# Changing a three-helix minibinder against a bacterial response regulator

The target is a two-component response regulator from Legionellaceae, and the binder is a 75-residue minibinder.

Target sequence: MMDLAADKVDILYLEDDEVDIQSVERVFHKISSLIKIEIAKSGNQALDMLYGRNKENKIHPKLILLDINIPKMNGIEFLKELRDDSSFTDIEVFVLTAAYTSKDKLAFESLNIRGHLIKPLDYGEAIKLFWILQSM

Starting binder sequence: SRLSAEEIFDKAMEILEELKDLSPEEREREGEKKFEELVEEMGVDEEEAERIRKIGFFTIRLEVKLEAEEAEEQQ

Folding the sequences together gives this model.
Amino acid sequence: MMDLAADKVDILYLEDDEVDIQSVERVFHKISSLIKIEIAKSGNQALDMLYGRNKENKIHPKLILLDINIPKMNGIEFLKELRDDSSFTDIEVFVLTAAYTSKDKLAFESLNIRGHLIKPLDYGEAIKLFWILQSM
Amino acid sequence: SRLSAEEIFDKAMEILEELKDLSPEEREREGEKKFEELVEEMGVDEEEAERIRKIGFFTIRLEVKLEAEEAEEQQ
């Protein structure tokens, strides 16, 4: 039975750079055309999508790819909001960013991320994420 | 007890690294052979073995294919 309250989504990618968005979409599309990716260009948009607010269709992704340098609500603020809500504890989070400092590592690991990846996303890493998705 | 998909992926990639000097066709063929030998040595039940094979063989075929395509695109 389909859950009419939330659309099924494999990946929610928080990223505002169109080149980076297209790169990730191309890589996953080569692995499987069935992987459903939704894009949020800000943390606030992502939250609106997760809650179905402000004319966004409500979604519930299996996995979030998070660029920590998104506008308006940064990745740490977004992740704190996500983790404060027990209804999203099943959502796995990977950080995907151009640079990942030791300070970033400390901040994000305290917020229960599954891992971190450095841009650009390569095929091996994407295949690994594909199998993680299949096990969910 | 049960291997995670991540662990199975990692084992397949270790095999492909050992075969990095082979042609794509040889890497796929030898990679699948070595992976099958690994599965048989695990001694797991048939249902678990089939799950492990599915993940491992798919990983090997796809990684070899996509690496070869990427190399051609960069020429």

Every structure and every binding outcome below was computed by prediction; none was measured in a laboratory.

## 1. F9H

The first candidate carried one change, F9H, in the binder's helix 1. Predicted affinity for the F9H variant went down, and by a wide margin. In the parent (the best design so far, here the starting one), the binder's Phe9 lay against the target's Gly124, Ile127, Lys128 and Trp131. With His9, the model no longer placed the binder reliably, so no new contacts can be read. Histidine is smaller and more polar than phenylalanine, which may have suited this largely greasy patch less well. The parent stayed as it was.

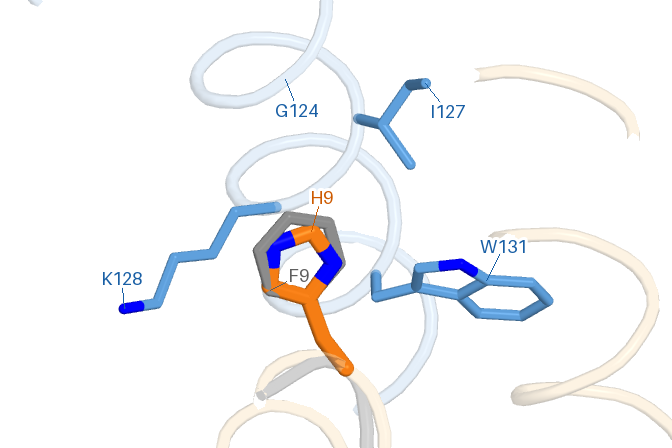
Close-up of F9H laid onto the earlier design's pose, with the old side chain in gray, the new one in orange and the target's Gly124, Ile127, Lys128 and Trp131 in blue. Dashes in these pictures mark polar contacts in a single prediction; the text goes by what most predictions agree on, which may be fewer bonds.

## 2. E41R/L62M

This candidate joined E41R, in the binder's helix 2, to L62M, in helix 3. Binding verdict, E41R/L62M in the binder: improved, by prediction. Residue 41 had no steady contact with the target before or after. Met62 kept the contacts Leu62 had made with the target's Ile31 and Ile127. Nearby, the binder's Phe58 now also reached Ile31, and its Thr59 reached Ile127. Methionine is long, flexible and still nonpolar, so it plausibly fits between these isoleucines, but the two changes were not separated. Both were carried forward, making a new parent.

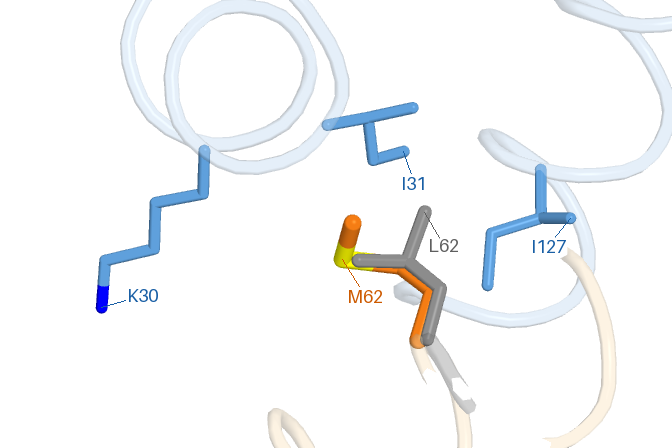
Close-up of L62M beside the target's Lys30, Ile31 and Ile127.

## 3. L66R/E73Q

Two helix 3 positions changed here: L66R and E73Q. Should L66R/E73Q be made, recognition of the target is predicted to deteriorate badly. In the parent, the binder's Leu66 rested on the target's Lys30 and Tyr123, while its Glu73 formed a salt bridge with Lys30. The variant had no dependable modelled placement. A likely reason is charge: Arg66 brings a positive group towards the target's Lys30, and Gln73 gives up the negative charge that had paired with it. The trial cannot divide the blame. Neither change was kept.

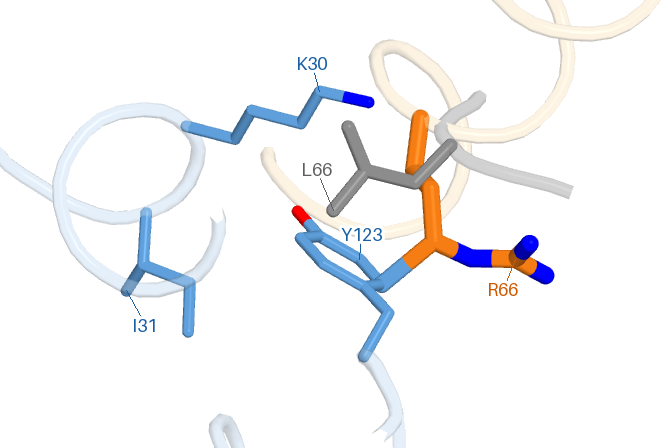
Close-up of L66R beside the target's Lys30, Ile31 and Tyr123.

## 4. K54R/F58V/M62Q

Three changes along the binder's helix 3 came together: K54R, F58V and M62Q. Predicted affinity for the K54R/F58V/M62Q variant went down steeply. Phe58 had lain against the target's Ile31, Phe130 and Trp131, and Met62 against Ile31 and Ile127; Lys54 had only grazed Trp131. Afterwards the predicted position of the binder was too uncertain to read. Valine offers less surface than phenylalanine, and glutamine puts a polar group where a nonpolar one had been, so the greasy contact probably weakened. Which change mattered most is unknown, and the parent was retained.

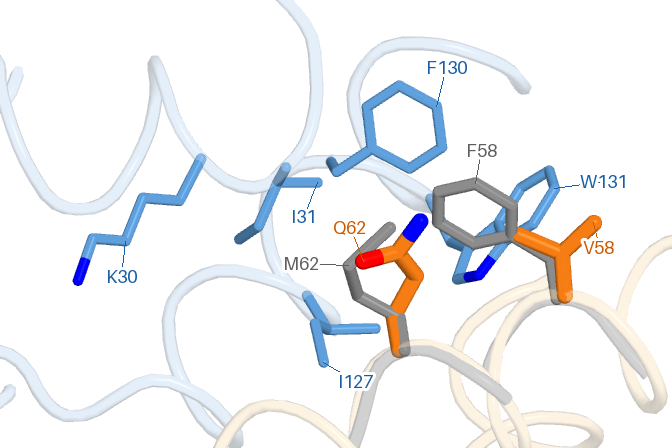
Close-up of M62Q and F58V laid onto the earlier design's pose, with the target's Lys30, Ile31, Ile127, Phe130 and Trp131.

## 5. F9H

F9H was tried again, now alongside Arg41 and Met62. Binding verdict, F9H in the binder: much worsened, by prediction. In this parent, the binder's Phe9 touched the target's Gly124, Ile127 and Lys128. His9 again left the complex without a trustworthy arrangement. As before, the loss of nonpolar surface is a reasonable suspect, though no new contacts exist to test it. The parent kept Phe9.

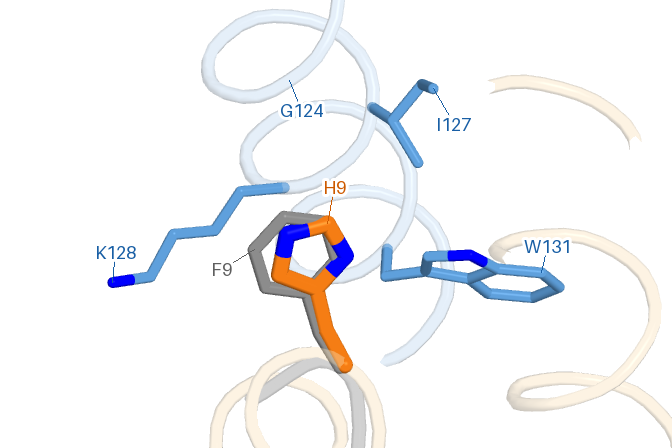
Close-up of F9H, in the design carrying Arg41 and Met62, laid onto the earlier design's pose with the target's Gly124, Ile127, Lys128 and Trp131.

## 6. K54L/F58Q

This candidate paired K54L with F58Q, both in the binder's helix 3. Should K54L/F58Q be made, recognition of the target is predicted to deteriorate sharply. Phe58 had been in contact with the target's Ile31, Phe130 and Trp131, and Lys54 sat at the margin of Trp131. The modelled complex lost its well-defined placement. Glutamine is polar and lacks an aromatic ring, a poor expected match for that nonpolar and aromatic cluster. Because Lys54 changed too, the loss cannot be pinned on residue 58 alone. The parent went on unchanged.

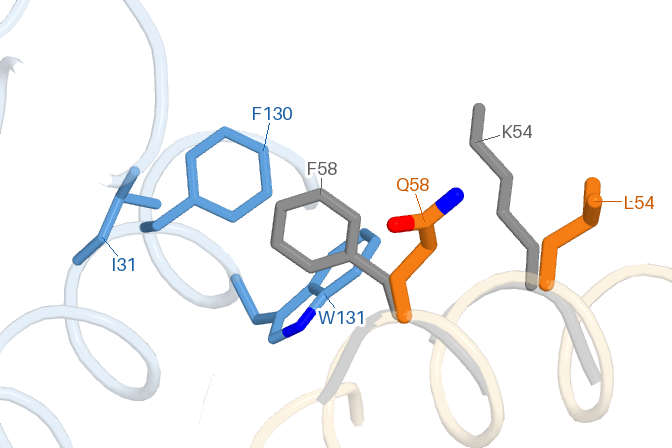
Close-up of F58Q and K54L laid onto the earlier design's pose, with the target's Ile31, Phe130 and Trp131.

## 7. K54H

Here residue 54 in the binder's helix 3 changed by itself, as K54H. Predicted affinity for the K54H variant went down heavily. Lys54 had made only marginal contact with the target's Trp131, and the variant gave no reliable pose from which to read a replacement. So slight a contact does not explain so large a predicted loss. What the trial does show is that this position was sensitive even when nothing else changed. Lys54 stayed in the parent.

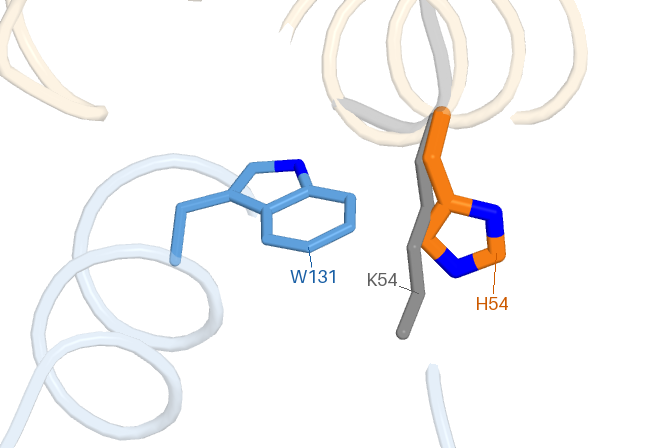
Close-up of K54H laid onto the earlier design's pose, with the target's Trp131.

## 8. E50A

The single change E50A fell in the binder's helix 3, away from the target. Binding verdict, E50A in the binder: improved, by prediction. Neither Glu50 nor Ala50 had a steady contact with the target, so the interface offers no direct explanation. Alanine removes a negative charge and is at home in helices, which might have helped the binder itself, but that is only a possibility. Ala50 was carried into the new parent.

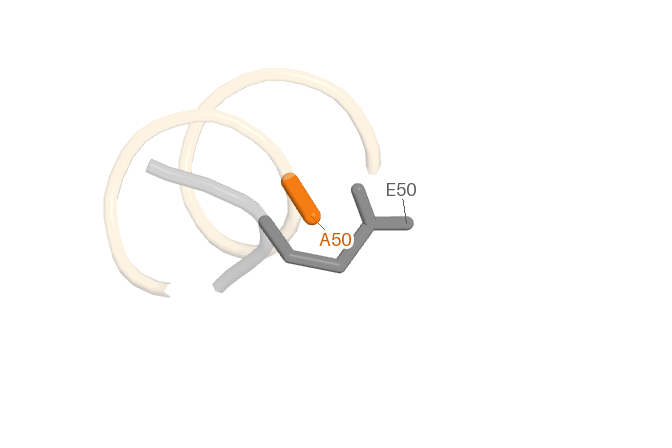
Close-up of E50A, where no target residue is close enough to be drawn.

## 9. M62I/L66V/E69S

Three more helix 3 changes arrived together: M62I, L66V and E69S. Should M62I/L66V/E69S be made, recognition of the target is predicted to deteriorate greatly. The binder's Met62 had touched the target's Ile31 and Ile127, Leu66 had covered Lys30 and Tyr123, and Glu69 had come only marginally close to Lys30. None of the replacements could be located with confidence. Isoleucine and valine remain nonpolar but reach less far than methionine and leucine, so some contact may have been lost; serine also drops a negative charge near Lys30. These effects remain tangled, and all three changes were dropped.

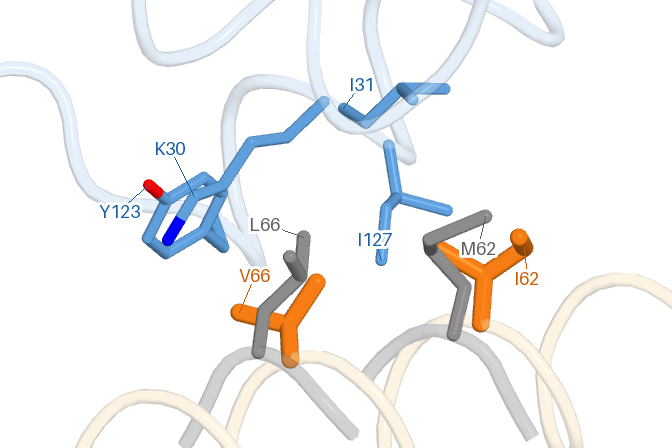
Close-up of M62I and L66V beside the target's Lys30, Ile31, Tyr123 and Ile127.

## 10. F9H

F9H came up once more, this time with Ala50 also in the binder. Predicted affinity for the F9H variant went down by a large amount. This time the contacts could be read. Phe9 had touched the target's Gly124, Ile127 and Lys128; His9 instead touched only Trp131. The loss of that broader contact fits the predicted drop, and histidine's smaller, more polar side chain may have contributed. Phe9 remained in the parent.

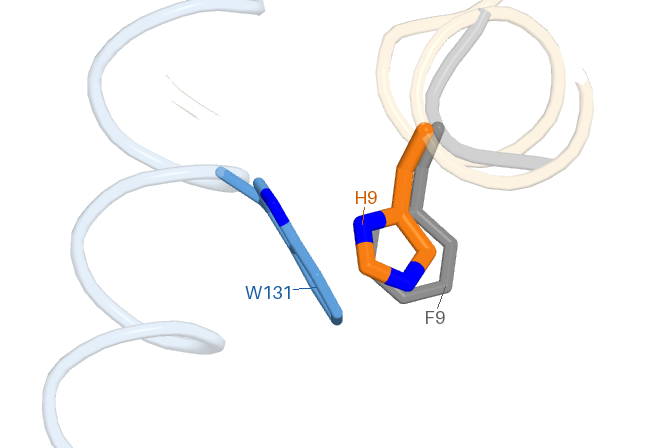
Close-up of F9H, in the design that also carries Ala50, with the old binder laid onto the new pose and the target's Trp131 drawn.

## 11. E6N/F9W/D10Y

This candidate changed three neighbours on the binder's helix 1: E6N, F9W and D10Y. Binding verdict, E6N/F9W/D10Y in the binder: far worse, by prediction. Glu6 had formed a salt bridge with the target's Arg114 and rested on Lys128 and Ile132. Asp10 had its own salt bridge with Lys128, and Phe9 lay between them against Gly124, Ile127 and Lys128. The variant had no settled predicted pose. Replacing both acids with uncharged residues removed the charges that had paired with a basic stretch of target, a plausible cause, though Trp9 may also have fitted poorly. The parent was left alone.

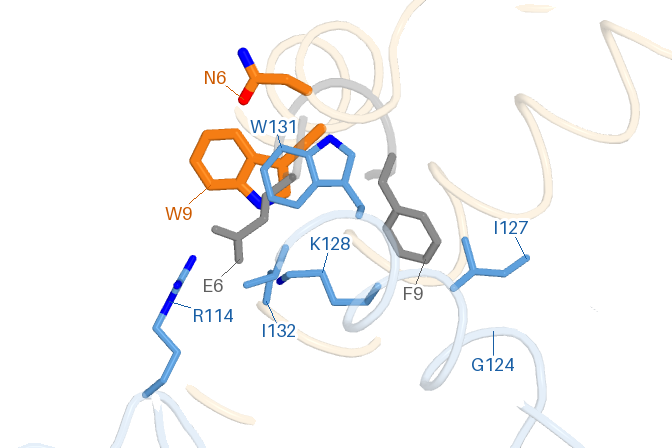
Close-up of F9W and E6N beside the target's Arg114, Gly124, Ile127, Lys128, Trp131 and Ile132.

## 12. E14A/K34R/M62I

The changes here were E14A in the binder's helix 1, K34R in helix 2 and M62I in helix 3. Should E14A/K34R/M62I be made, recognition of the target is predicted to deteriorate. Residues 14 and 34 had no steady target contact in either version. At residue 62, methionine had touched both Ile31 and Ile127 of the target, while isoleucine kept only Ile127. Isoleucine's shorter reach may account for the missing contact, but the other two changes could also have affected the outcome. Met62 stayed, as did Glu14 and Lys34.

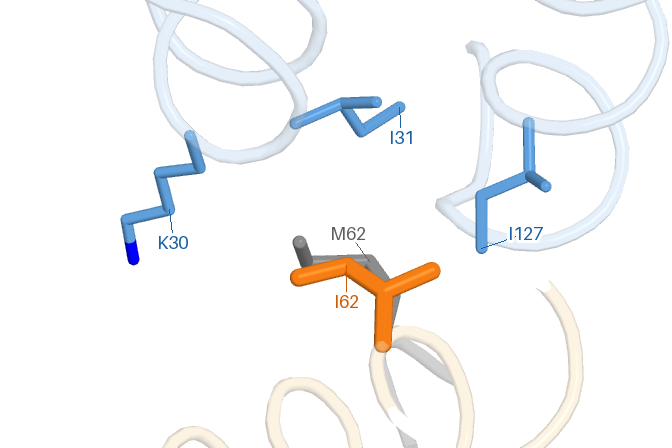
Close-up of M62I beside the target's Lys30, Ile31 and Ile127.

## 13. L66F

A single helix 3 change, L66F, made up this candidate. Predicted affinity for the L66F variant went down. Leu66 had touched the target's Lys30 and Tyr123; Phe66 kept those and added Ile31 and Ile127. The binder's Lys54 also gained contact with Trp131, while Met62 lost Ile31. More contact at residue 66 therefore did not bring a better prediction. The bulkier ring may have crowded Met62 away from Ile31, though that one exchange may not be the whole story. Leu66 was retained.

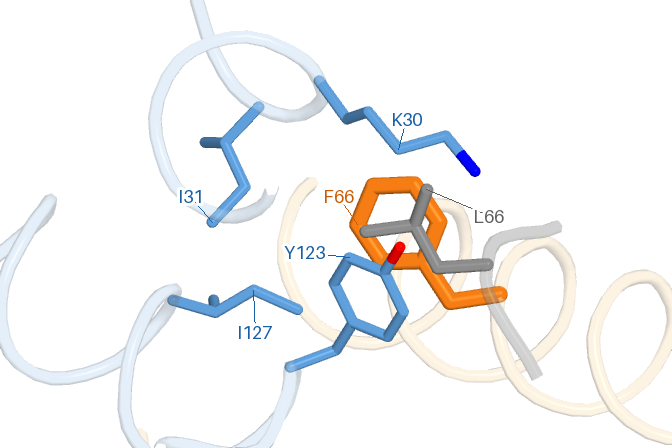
Close-up of L66F beside the target's Lys30, Ile31, Tyr123 and Ile127.

## 14. E70D

This candidate made one change, E70D, in the binder's helix 3. Binding verdict, E70D in the binder: improved, by prediction. Glu70 had rested against the target's Tyr123, and Asp70 did the same. Aspartate keeps the negative charge on a shorter side chain, which may have suited the spot better, but the unchanged contact does not show how. Asp70 joined the new parent.

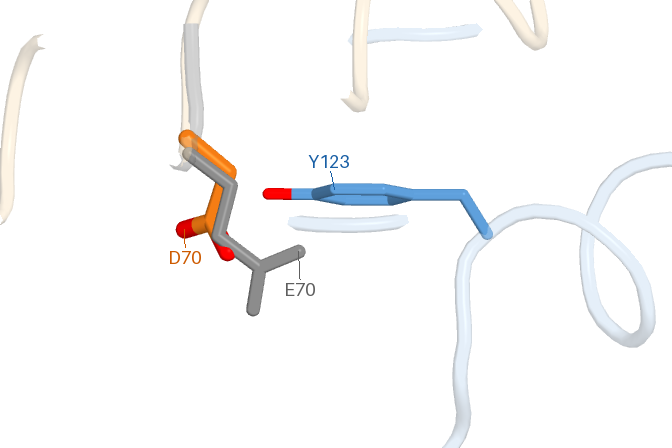
Close-up of E70D beside the target's Tyr123.

## 15. F9Y/L66W/D70L

Three contact positions changed at once: F9Y in the binder's helix 1, with L66W and D70L in helix 3. Should F9Y/L66W/D70L be made, recognition of the target is predicted to deteriorate severely. Phe9 had covered the target's Gly124, Ile127 and Lys128, while Leu66 and Asp70 both met Tyr123, Leu66 also touching Lys30. The new version could not be placed dependably. Tyrosine adds a polar hydroxyl, tryptophan adds bulk and leucine removes a negative charge; any of these could have hurt. The parent kept its original three residues.

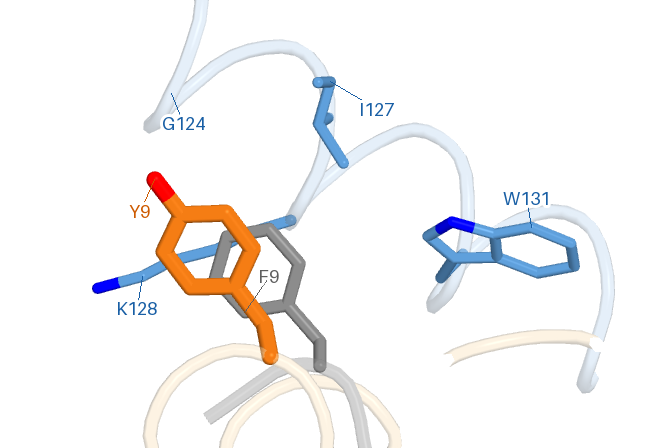
Close-up of F9Y beside the target's Gly124, Ile127, Lys128 and Trp131.

## 16. I55M/L66M/E67D

All three changes, I55M, L66M and E67D, lay in the binder's helix 3. Predicted affinity for the I55M/L66M/E67D variant went down markedly. Ile55 had sat against the target's Trp131, Leu66 against Lys30 and Tyr123, and Glu67 at the edge of Tyr123. No dependable pose remained. These are mild substitutions, preserving nonpolar character or charge, so the size of the predicted loss is not explained by the contacts. Methionine's greater flexibility might have loosened the fit at 55 or 66. None was adopted.

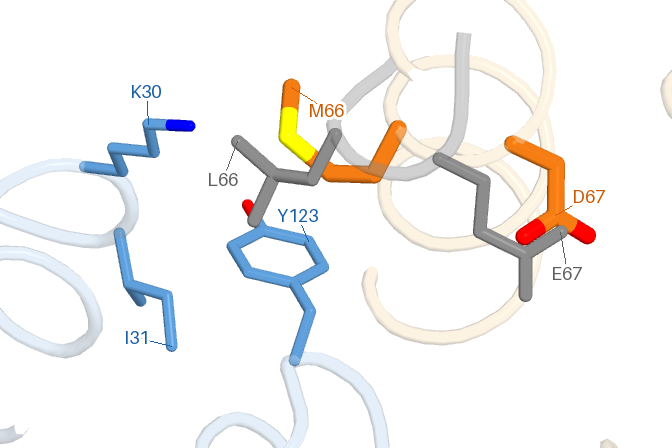
Close-up of L66M and E67D beside the target's Lys30, Ile31 and Tyr123.

## 17. F9H/E28L/E63V

This candidate combined F9H in the binder's helix 1, E28L in helix 2 and E63V in helix 3. Binding verdict, F9H/E28L/E63V in the binder: improved, by prediction. His9 kept Phe9's contacts with the target's Gly124, Ile127 and Lys128, added Trp131, and hydrogen-bonded to the backbone of Gly124. Glu63 had made a hydrogen bond to that same backbone; Val63 gave it up and kept only marginal contacts. Residue 28 touched nothing steadily in either version.

Elsewhere, the binder's Met13 gained Gly124, Phe58 gained Ile127 and Asp70 gained a salt bridge with Arg26, while Thr59 and Met62 lost Ile127. One inference is that His9 took over the polar role Glu63 had filled. F9H alone had failed in earlier parents, but those also lacked Asp70, so the trial does not show which partner made the difference. All three changes were carried forward.

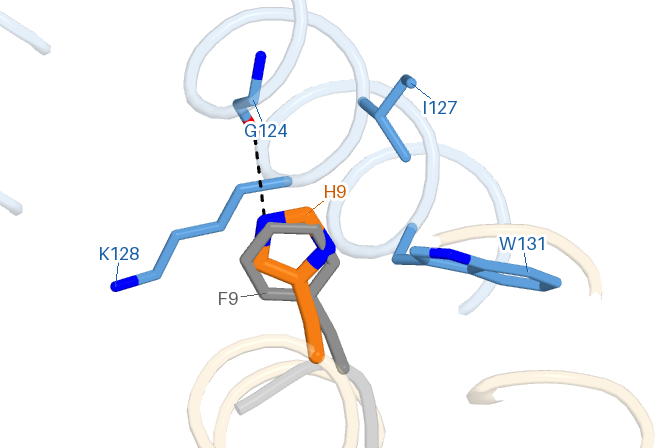
Close-up of F9H, made together with E28L and E63V, beside the target's Gly124, Ile127, Lys128 and Trp131.

## The final design

That last candidate was the best overall, with predicted binding far better than the starting design's. It carries F9H, E28L, E41R, E50A, L62M, E63V and E70D.

Final binder sequence: SRLSAEEIHDKAMEILEELKDLSPEERLREGEKKFEELVERMGVDEEEAARIRKIGFFTIRMVVKLEAEDAEEQQ

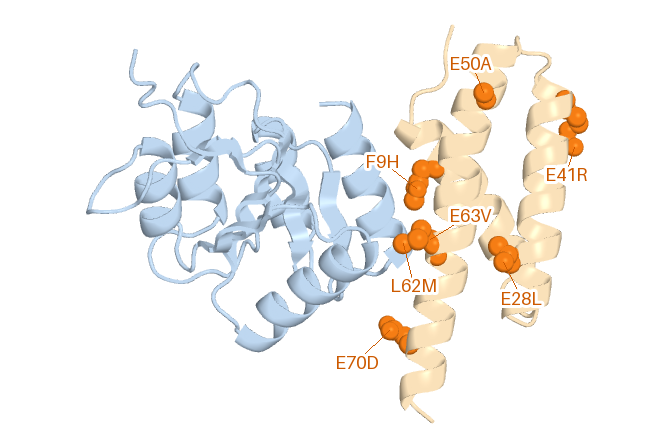
The whole final complex, with the target in pale blue, the binder in pale orange and the side chains that differ from the start as orange spheres.

## What this target wants from a binder

The predictions favor two binder helices, 1 and 3, that combine nonpolar contact with well-placed negative charge. Acids suit the target's basic residues: in the final model, Glu6 pairs with Arg114, Asp10 with Lys128, and Asp70 and Glu73 with Arg26 and Lys30. Variants that neutralized these acids did worse, though always alongside other changes. At residue 70, aspartate was favored over glutamate in a direct comparison.

Around the target's Trp131, the final model uses Ala5, His9, Ile55, Phe58 and Thr59. Phe58 looks worth keeping, since valine and glutamine both appeared in losing combinations. Residue 62 favors a flexible nonpolar side chain such as methionine; glutamine and isoleucine fared worse, again in company. Leucine is the safest choice at 66: phenylalanine lost on its own despite touching more of the target, and arginine, valine, tryptophan and methionine lost in combinations.

Residue 9 depends on its surroundings. Phenylalanine served the earlier designs, and histidine was favored only with E28L and E63V in a binder already carrying Asp70. Lys54 is best left alone, even though its contact is slight. Finally, E50A improved the prediction without touching the target, so positions outside the interface deserve attention too.